Side-chain replacements in a minibinder against an Aeromonas DUF4019 domain-containing protein

This site on the Aeromonas DUF4019 domain-containing protein poses a problem of mixed chemistry. Aromatic and aliphatic side chains, spread over strands, helices and loops, lie among charged and polar groups, so a binder must cover nonpolar surface while leaving those groups with partners or access to water. The structures and outcomes described here are computational predictions, and none has been tested by experiment.

The target sequence, which may be one domain of the protein: MKKGLVTFTCLVSFFVAAQENDALSVARAWLETVDAGYYNQSYELTDNAFKSELSVSQWHDALDKFRHPLGMVVLRSEIALEKSECLPGRPDGKYMIIQFITKFEYAGSASETITLSKDSGDWLPVGYFIK

The starting minibinder, 78 residues long: DKVINPGAELIYFYVQRLRAIKRRVKELAKGKSPKVVKMLEDLVREFAREASEAKSEKEIEKLKNIYLKAVEEVGKLN

In silico complex, binder last:
């Protein structure tokens, strides 16, 4: 039983770590489309919940106003990865919230918060906040 | 503040306060009995549920202050 428990624990730990790595990889890849100014592509990659909250033109306007003026990313450092089943303003579900401290070319450091949802079956962006 | 989409800012405030409570609980749980550790962990879960139903930063901040006070009181136990 203890030997089987060790095997079971390793599989559980690997599965949990794989889900976190998948979510982090999605967030980083998605941010690359945002950083590059591929506004239509970054919008297409979001969850339907995001699309129901913002039109593509509203997304363009927000990025032009708040992200584009910051310039290129000099350094992006992960500072938090929080798995949650309940978030304010959203139905209960499976979420991953990832925070970075990011130094931008034309600005100092700011935090970036990406919220991902697994409602569709895949980790997809549903929120982006810069502070 | 640079708000990109609605609701994302509220999630930011929620996560920041949840992490603050978790950090304080982790500090206070050191060396405590299993019963006290469970009480502290239960406060984190209660905060997470109640704050997830909040509709404003002000509500989340009020809940954080209530729960941090409770965490400090439980932390006086052994």
């Amino acid at each position: 039983m203890k030997k089987g428990l060790v095997t079971f624990t390793c599989l559980v730990s690997f599965f949990v770590a794989a889900q976190e790595n998948d979510a982090l990889s999605v967030a980083r890849a998605w941010l690359e489309t945002v950083d590059a100014g591929y506004y239509n592509q970054s919008y297409e990659l979001t969850d339907n919940a995001f699309k129901s909250e913002l039109s593509v033109s509203q997304w363009h306007d927000a990025l032009d106003k708040f992200r584009h003026p910051l310039g290129m990313v000099v350094l992006r450092s992960e500072i938090a990865l929080e798995k949650s089943e309940c978030l304010p303003g959203r139905p209960d579900g499976k979420y991953m919230i990832i925070q970075f401290i990011t130094k931008f070319e034309y600005a100092g450091s700011a935090s970036e918060t990406i919220t991902l949802s697994k409602d569709s079956g895949d980790w997809l962006p549903v929120g982006y906040f810069i502070k | 503040d640079k708000v990109i989409n609605p609701g994302a800012e509220l999630i930011y405030f929620y996560v920041q306060r949840l992490r603050a409570i978790k950090r304080r609980v982790k500090e206070l749980a050191k060396g405590k009995s299993p019963k006290v550790v469970k009480m502290l962990e239960d406060l984190v879960r209660e905060f997470a549920r109640e704050a997830s139903e909040a509709k404003s930063e002000k509500e989340i901040e009020k809940l954080k202050n209530i729960y941090l006070k409770a965490v400090e009181e439980v932390g006086k136990l052994n």

Each trial makes one replacement in the parent sequence, meaning the best binder design up to that point, and is judged against it.

Trial 1. The binder carries serine in place of Ile11, a residue of its first helix that rests against target Leu87, Pro88, Arg90 and Ile97. The variant comes out far behind in the prediction. Serine only grazes target Leu87, Arg90 and Thr115, and the binder's N-terminal loop loses contact with target Phe129 and hydrogen bonds to the backbone of Tyr128 and Ile130. A small polar group probably leaves this largely nonpolar patch underfilled.

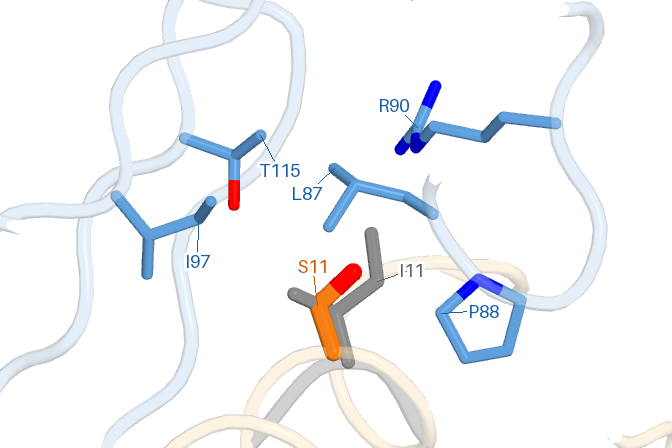
Serine (orange) in place of binder Ile11 (gray), with target Leu87, Pro88, Arg90, Ile97 and Thr115 in blue. These views use one predicted model apiece and draw its polar contacts as dashes; the discussion ignores those that don't recur across predictions.

Trial 2. Valine stands in place of Ile4, which reaches from the binder's N-terminal loop to target Trp59, Ala62, Phe66 and Tyr128. The prediction puts this design ahead, and it becomes the parent sequence. Valine keeps the contacts with Trp59 and Tyr128, while binder Ala48 now meets target Cys10. The shorter side chain may let the loop settle more easily.

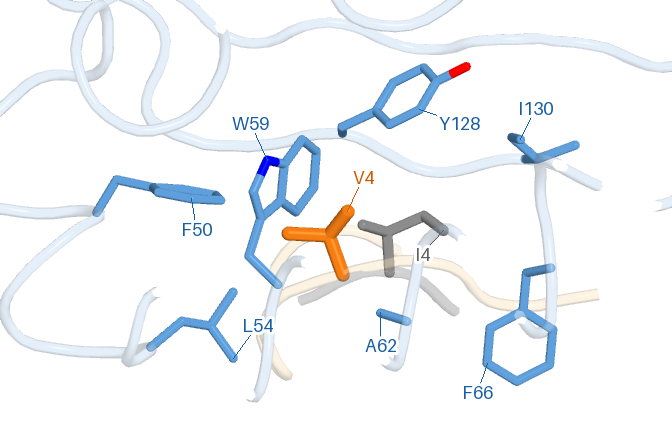
Valine in place of binder Ile4, with target Trp59, Ala62, Phe66 and Tyr128.

Trial 3. The first helix takes tyrosine in place of Glu9, which lies against target Phe129. This variant comes out behind. Tyrosine touches the same phenylalanine and finds no further partner, so the ring apparently offers too little to make up for the lost carboxylate.

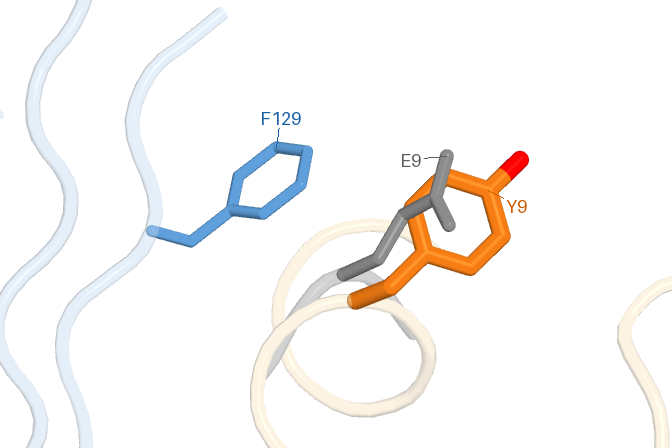
Tyrosine in place of binder Glu9, with target Phe129.

Trial 4. Leucine goes in place of Ala8, another first-helix residue touching target Phe129. In the prediction, the design falls behind the parent sequence. Leucine extends to target Gly127 and Tyr128 as well as Phe129, but its bulk may hinder the close approach of helix to strand that alanine permits.

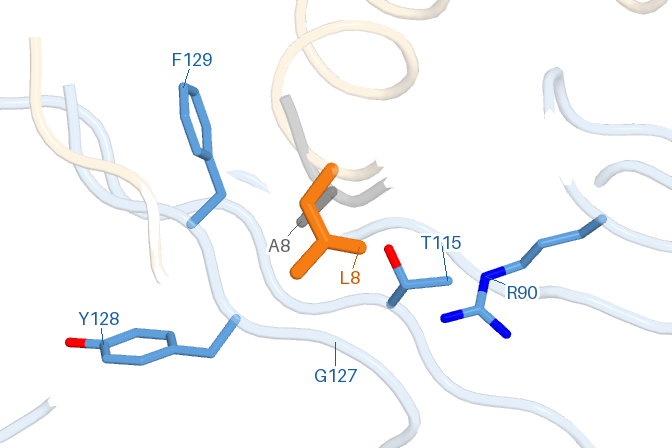
Leucine in place of binder Ala8, with target Gly127, Tyr128 and Phe129.

Trial 5. The replacement is tryptophan in place of Ile11, which in this parent sequence contacts target Leu87, Pro88 and Ile97. The design comes out far behind. Tryptophan touches target Leu87, Pro88, Arg90, Thr115 and Val126 and hydrogen-bonds to the Pro88 backbone, but leaves Ile97. Contacts shift along the helix: binder Glu9 gains a salt bridge to target Lys131, for example, while binder Tyr14 loses its hydrogen bond to target Cys86. The large ring probably displaces the helix.

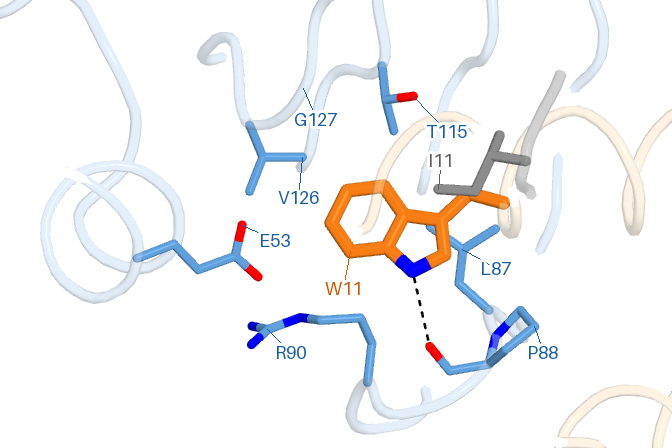
Tryptophan in place of binder Ile11, with target Leu87, Pro88, Arg90, Thr115 and Val126.

Trial 6. The binder's second helix takes glutamine in place of Glu41, which leans on target Phe14. The prediction is about level, and the parent sequence stands. Glutamine makes no consistent target contact, suggesting that this touch on Phe14 contributes little.

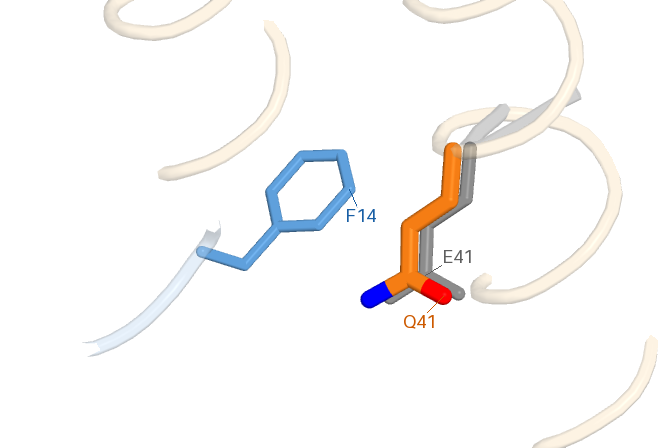
Glutamine in place of binder Glu41, with target Phe14.

Trial 7. Tryptophan goes in place of Tyr14, a first-helix residue that lies on target Leu87 and Pro88 and hydrogen-bonds to the Cys86 backbone. The variant comes out ahead and is carried forward. Tryptophan gives up that hydrogen bond but covers target Ser84 along with Leu87 and Pro88, and binder Ser52 also reaches Pro88. A broader ring over this loop seems to outweigh the lost polar contact.

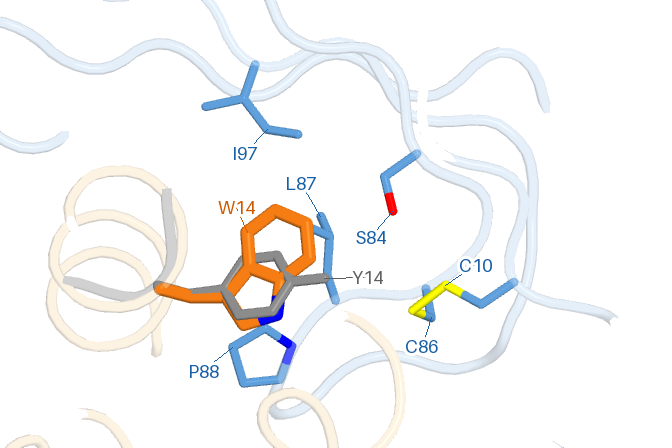
Tryptophan in place of binder Tyr14, with target Ser84, Cys86, Leu87 and Pro88.

Trial 8. Lysine in place of Glu41 reverses the charge of a binder residue beside target Phe14. The two designs come out roughly even, and glutamate stays. Lysine also rests on Phe14. Taken with the glutamine result, this suggests that charge matters little here.

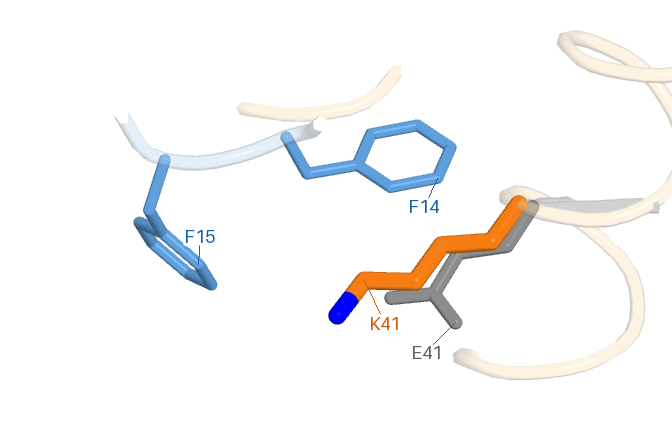
Lysine in place of binder Glu41, with target Phe14 and Phe15.

Trial 9. The first helix takes threonine in place of Gln16, which hydrogen-bonds to target Gln99 in the starting design but has no stable partner in the current parent sequence. This design comes out ahead in the prediction, and threonine is kept. It only brushes Gln99, while neighbouring binder Val15 gains contact with target Glu82. These small changes do not clearly explain the gain.

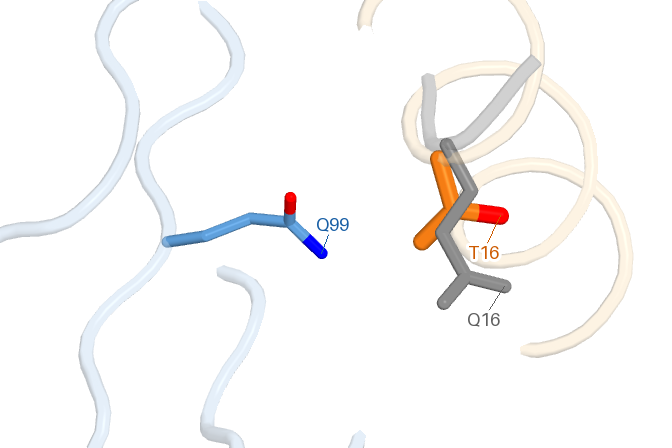
Threonine in place of binder Gln16, with target Gln99.

Trial 10. Leucine stands in place of Ile11, whose target partners remain Leu87, Pro88 and Ile97. The prediction places the variant far behind. Leucine meets target Leu87 and Thr115 but misses Pro88 and Ile97, and among other shifts, binder Trp14 and Val15 lose target Ser84 and Gln99, respectively. With a smaller residue, a larger one and now an isomer all far behind, the patch appears to select for isoleucine's particular branched shape.

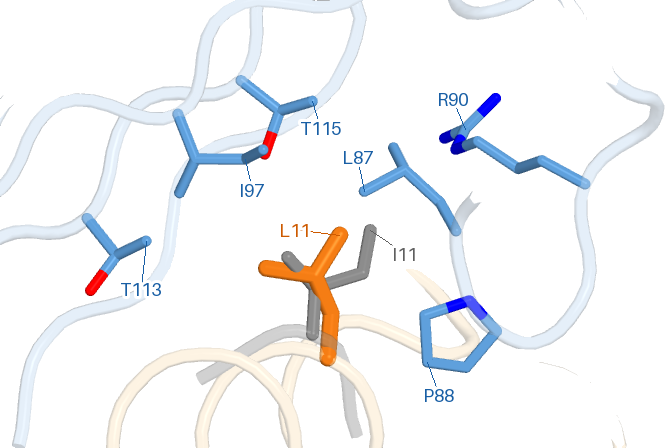
Leucine in place of binder Ile11, with target Leu87, Pro88, Ile97 and Thr115.

Trial 11. The binder's N-terminal loop takes tyrosine in place of Lys2, which touches target Phe66 and Ile130 and shares a backbone hydrogen bond with the latter. The outcome is essentially unchanged, so lysine remains. Tyrosine preserves all these interactions, and binder Asp1 adds packing against target Lys131. An aromatic ring seems to bring no advantage here.

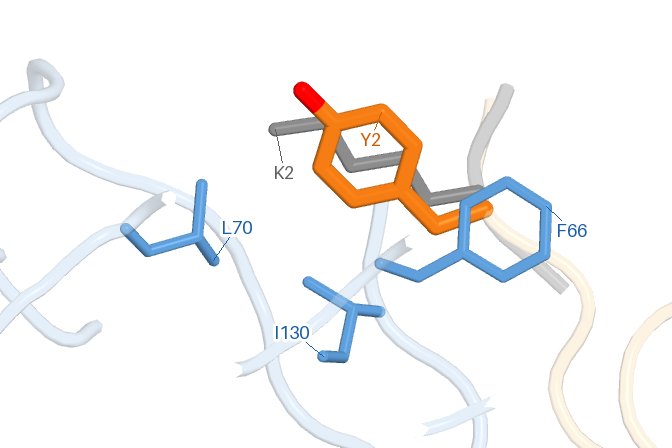
Tyrosine in place of binder Lys2, with target Phe66, Leu70 and Ile130.

Trial 12. Alanine goes in place of Ser52, a second-helix residue set against target Cys86, Leu87 and Pro88. The variant comes out about level and is not adopted. Alanine has the same neighbours, implying that the hydroxyl is dispensable.

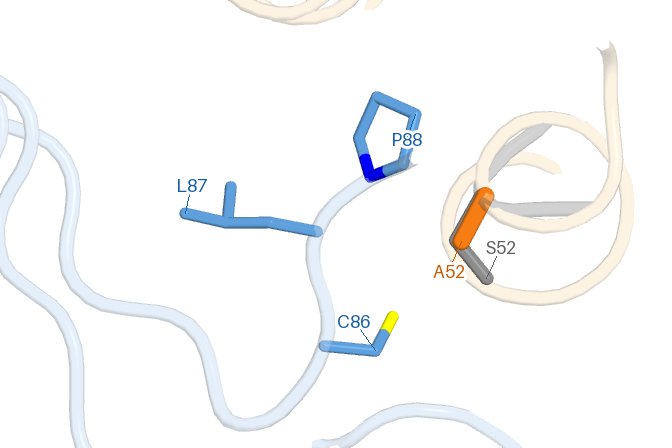
Alanine in place of binder Ser52, with target Cys86, Leu87 and Pro88.

Trial 13. The binder carries leucine in place of Trp14, whose ring spans target Ser84, Leu87 and Pro88. This design falls far behind in the prediction. Leucine retains only Pro88. Binder Ile11 loses that proline, and binder Val15 and Arg19 lose target Glu82, although new contacts form elsewhere. The order of tryptophan, tyrosine and leucine suggests that a broad aromatic face helps seat the helix.

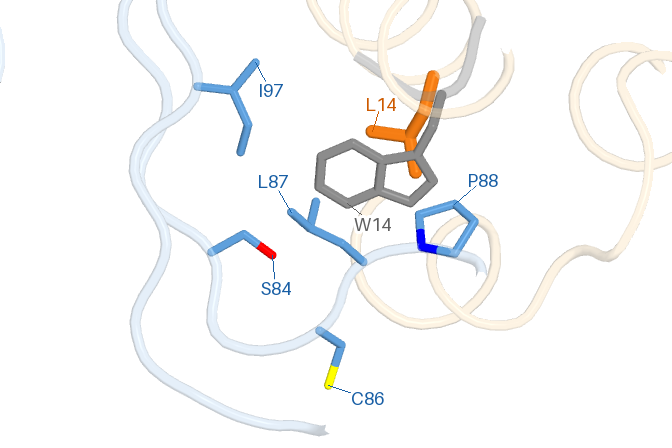
Leucine in place of binder Trp14, with target Ser84, Leu87 and Pro88.

Trial 14. Serine stands in place of Val4, the binder loop residue now touching target Trp59, Tyr128 and Ile130. Neither design comes out clearly ahead, and valine stays. Serine lies against target Phe129, which binder Ala8 no longer touches. Binder Val3 gains contacts with target Phe66 and Arg67 and a backbone hydrogen bond to Phe129. The loop apparently compensates by rearranging, which fits the earlier hint that position 4 needs little bulk.

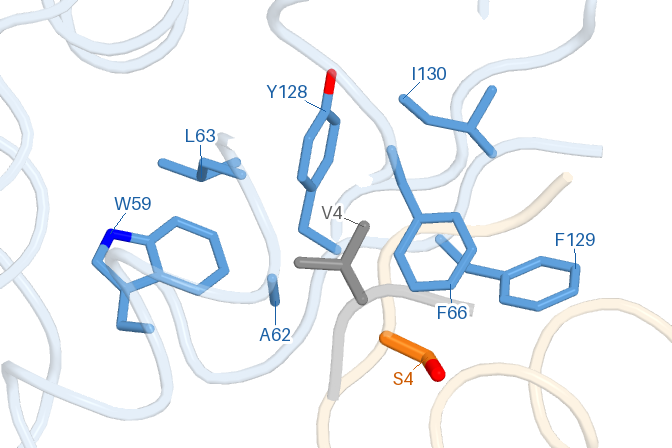
Serine in place of binder Val4, with target Trp59, Phe66, Tyr128, Phe129 and Ile130.

Trial 15. The second helix takes arginine in place of Glu46, which has no lasting contact with the target. The prediction is again about even, and the parent sequence is retained. Arginine skims target Phe8 and Thr9, and binder Arg45 gains contact with target Cys10. The position is probably too peripheral to matter much.

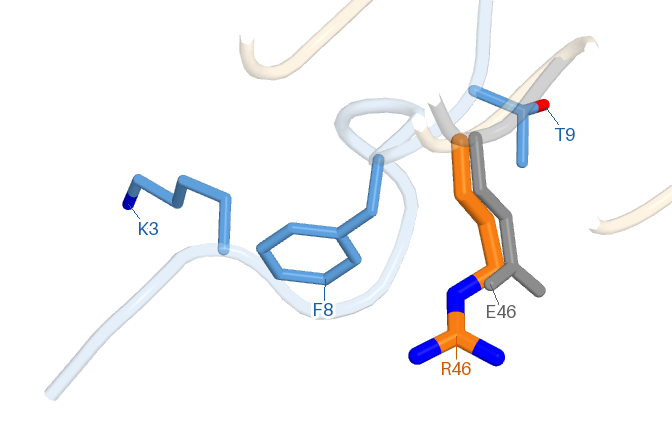
Arginine in place of binder Glu46, with target Lys3, Phe8 and Thr9.

Trial 16. Serine goes in place of Lys2, the binder residue that contacts target Phe66 and pairs through its backbone with target Ile130. The variant comes out about level and is not carried forward. Serine keeps both partners and the hydrogen bond. Since lysine, tyrosine and serine fare alike, the backbone probably does most of the work here.

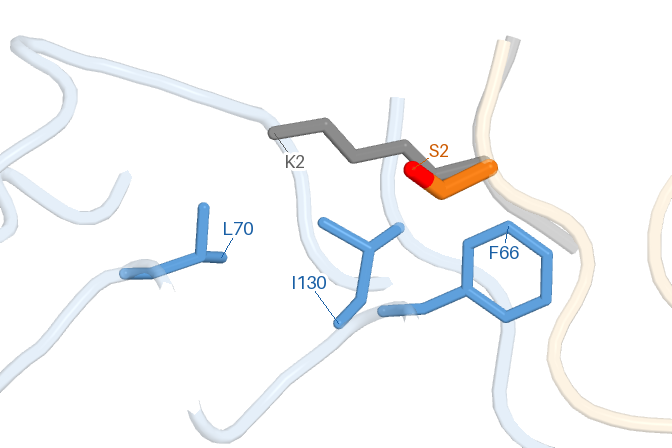
Serine in place of binder Lys2, with target Phe66, Leu70 and Ile130.

The best design overall combines valine in place of Ile4, tryptophan in place of Tyr14 and threonine in place of Gln16. It comes out far ahead of the starting design in the prediction, and its interface is modelled with confidence.

Its sequence: DKVVNPGAELIYFWVTRLRAIKRRVKELAKGKSPKVVKMLEDLVREFAREASEAKSEKEIEKLKNIYLKAVEEVGKLN

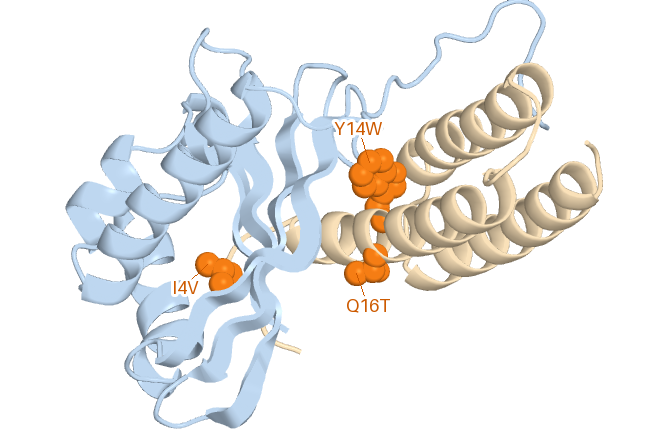
The whole final complex, with the target in pale blue, the binder in pale orange and the side chains that differ from the start as orange spheres.

Against this target, the predictions favor a closely fitted nonpolar pair on the binder's first helix: isoleucine at position 11, against target Leu87, Pro88 and Ile97, and a broad aromatic residue at position 14, preferably tryptophan, over target Ser84, Leu87 and Pro88. They also prefer alanine to leucine at position 8 and glutamate to tyrosine at position 9, both beside target Phe129, and threonine to glutamine at position 16. In the binder's N-terminal loop, a compact residue suits position 4, while position 2 keeps its backbone pairing with target Ile130 across very different side chains. Binder positions 41, 46 and 52 tolerate the replacements tried.

Around this core, the final model has salt bridges from binder Asp1, Lys22 and Arg49 to target Lys131, Glu82 and Asp92, respectively, and hydrogen bonds from binder Arg19 to target Ile79 and Gln99, though no trial tests their worth. The predictions argue against changing the size or branching of binder residue 11, giving up the ring at position 14, or adding bulk at positions 8 and 9, even where a larger side chain touches more of the target.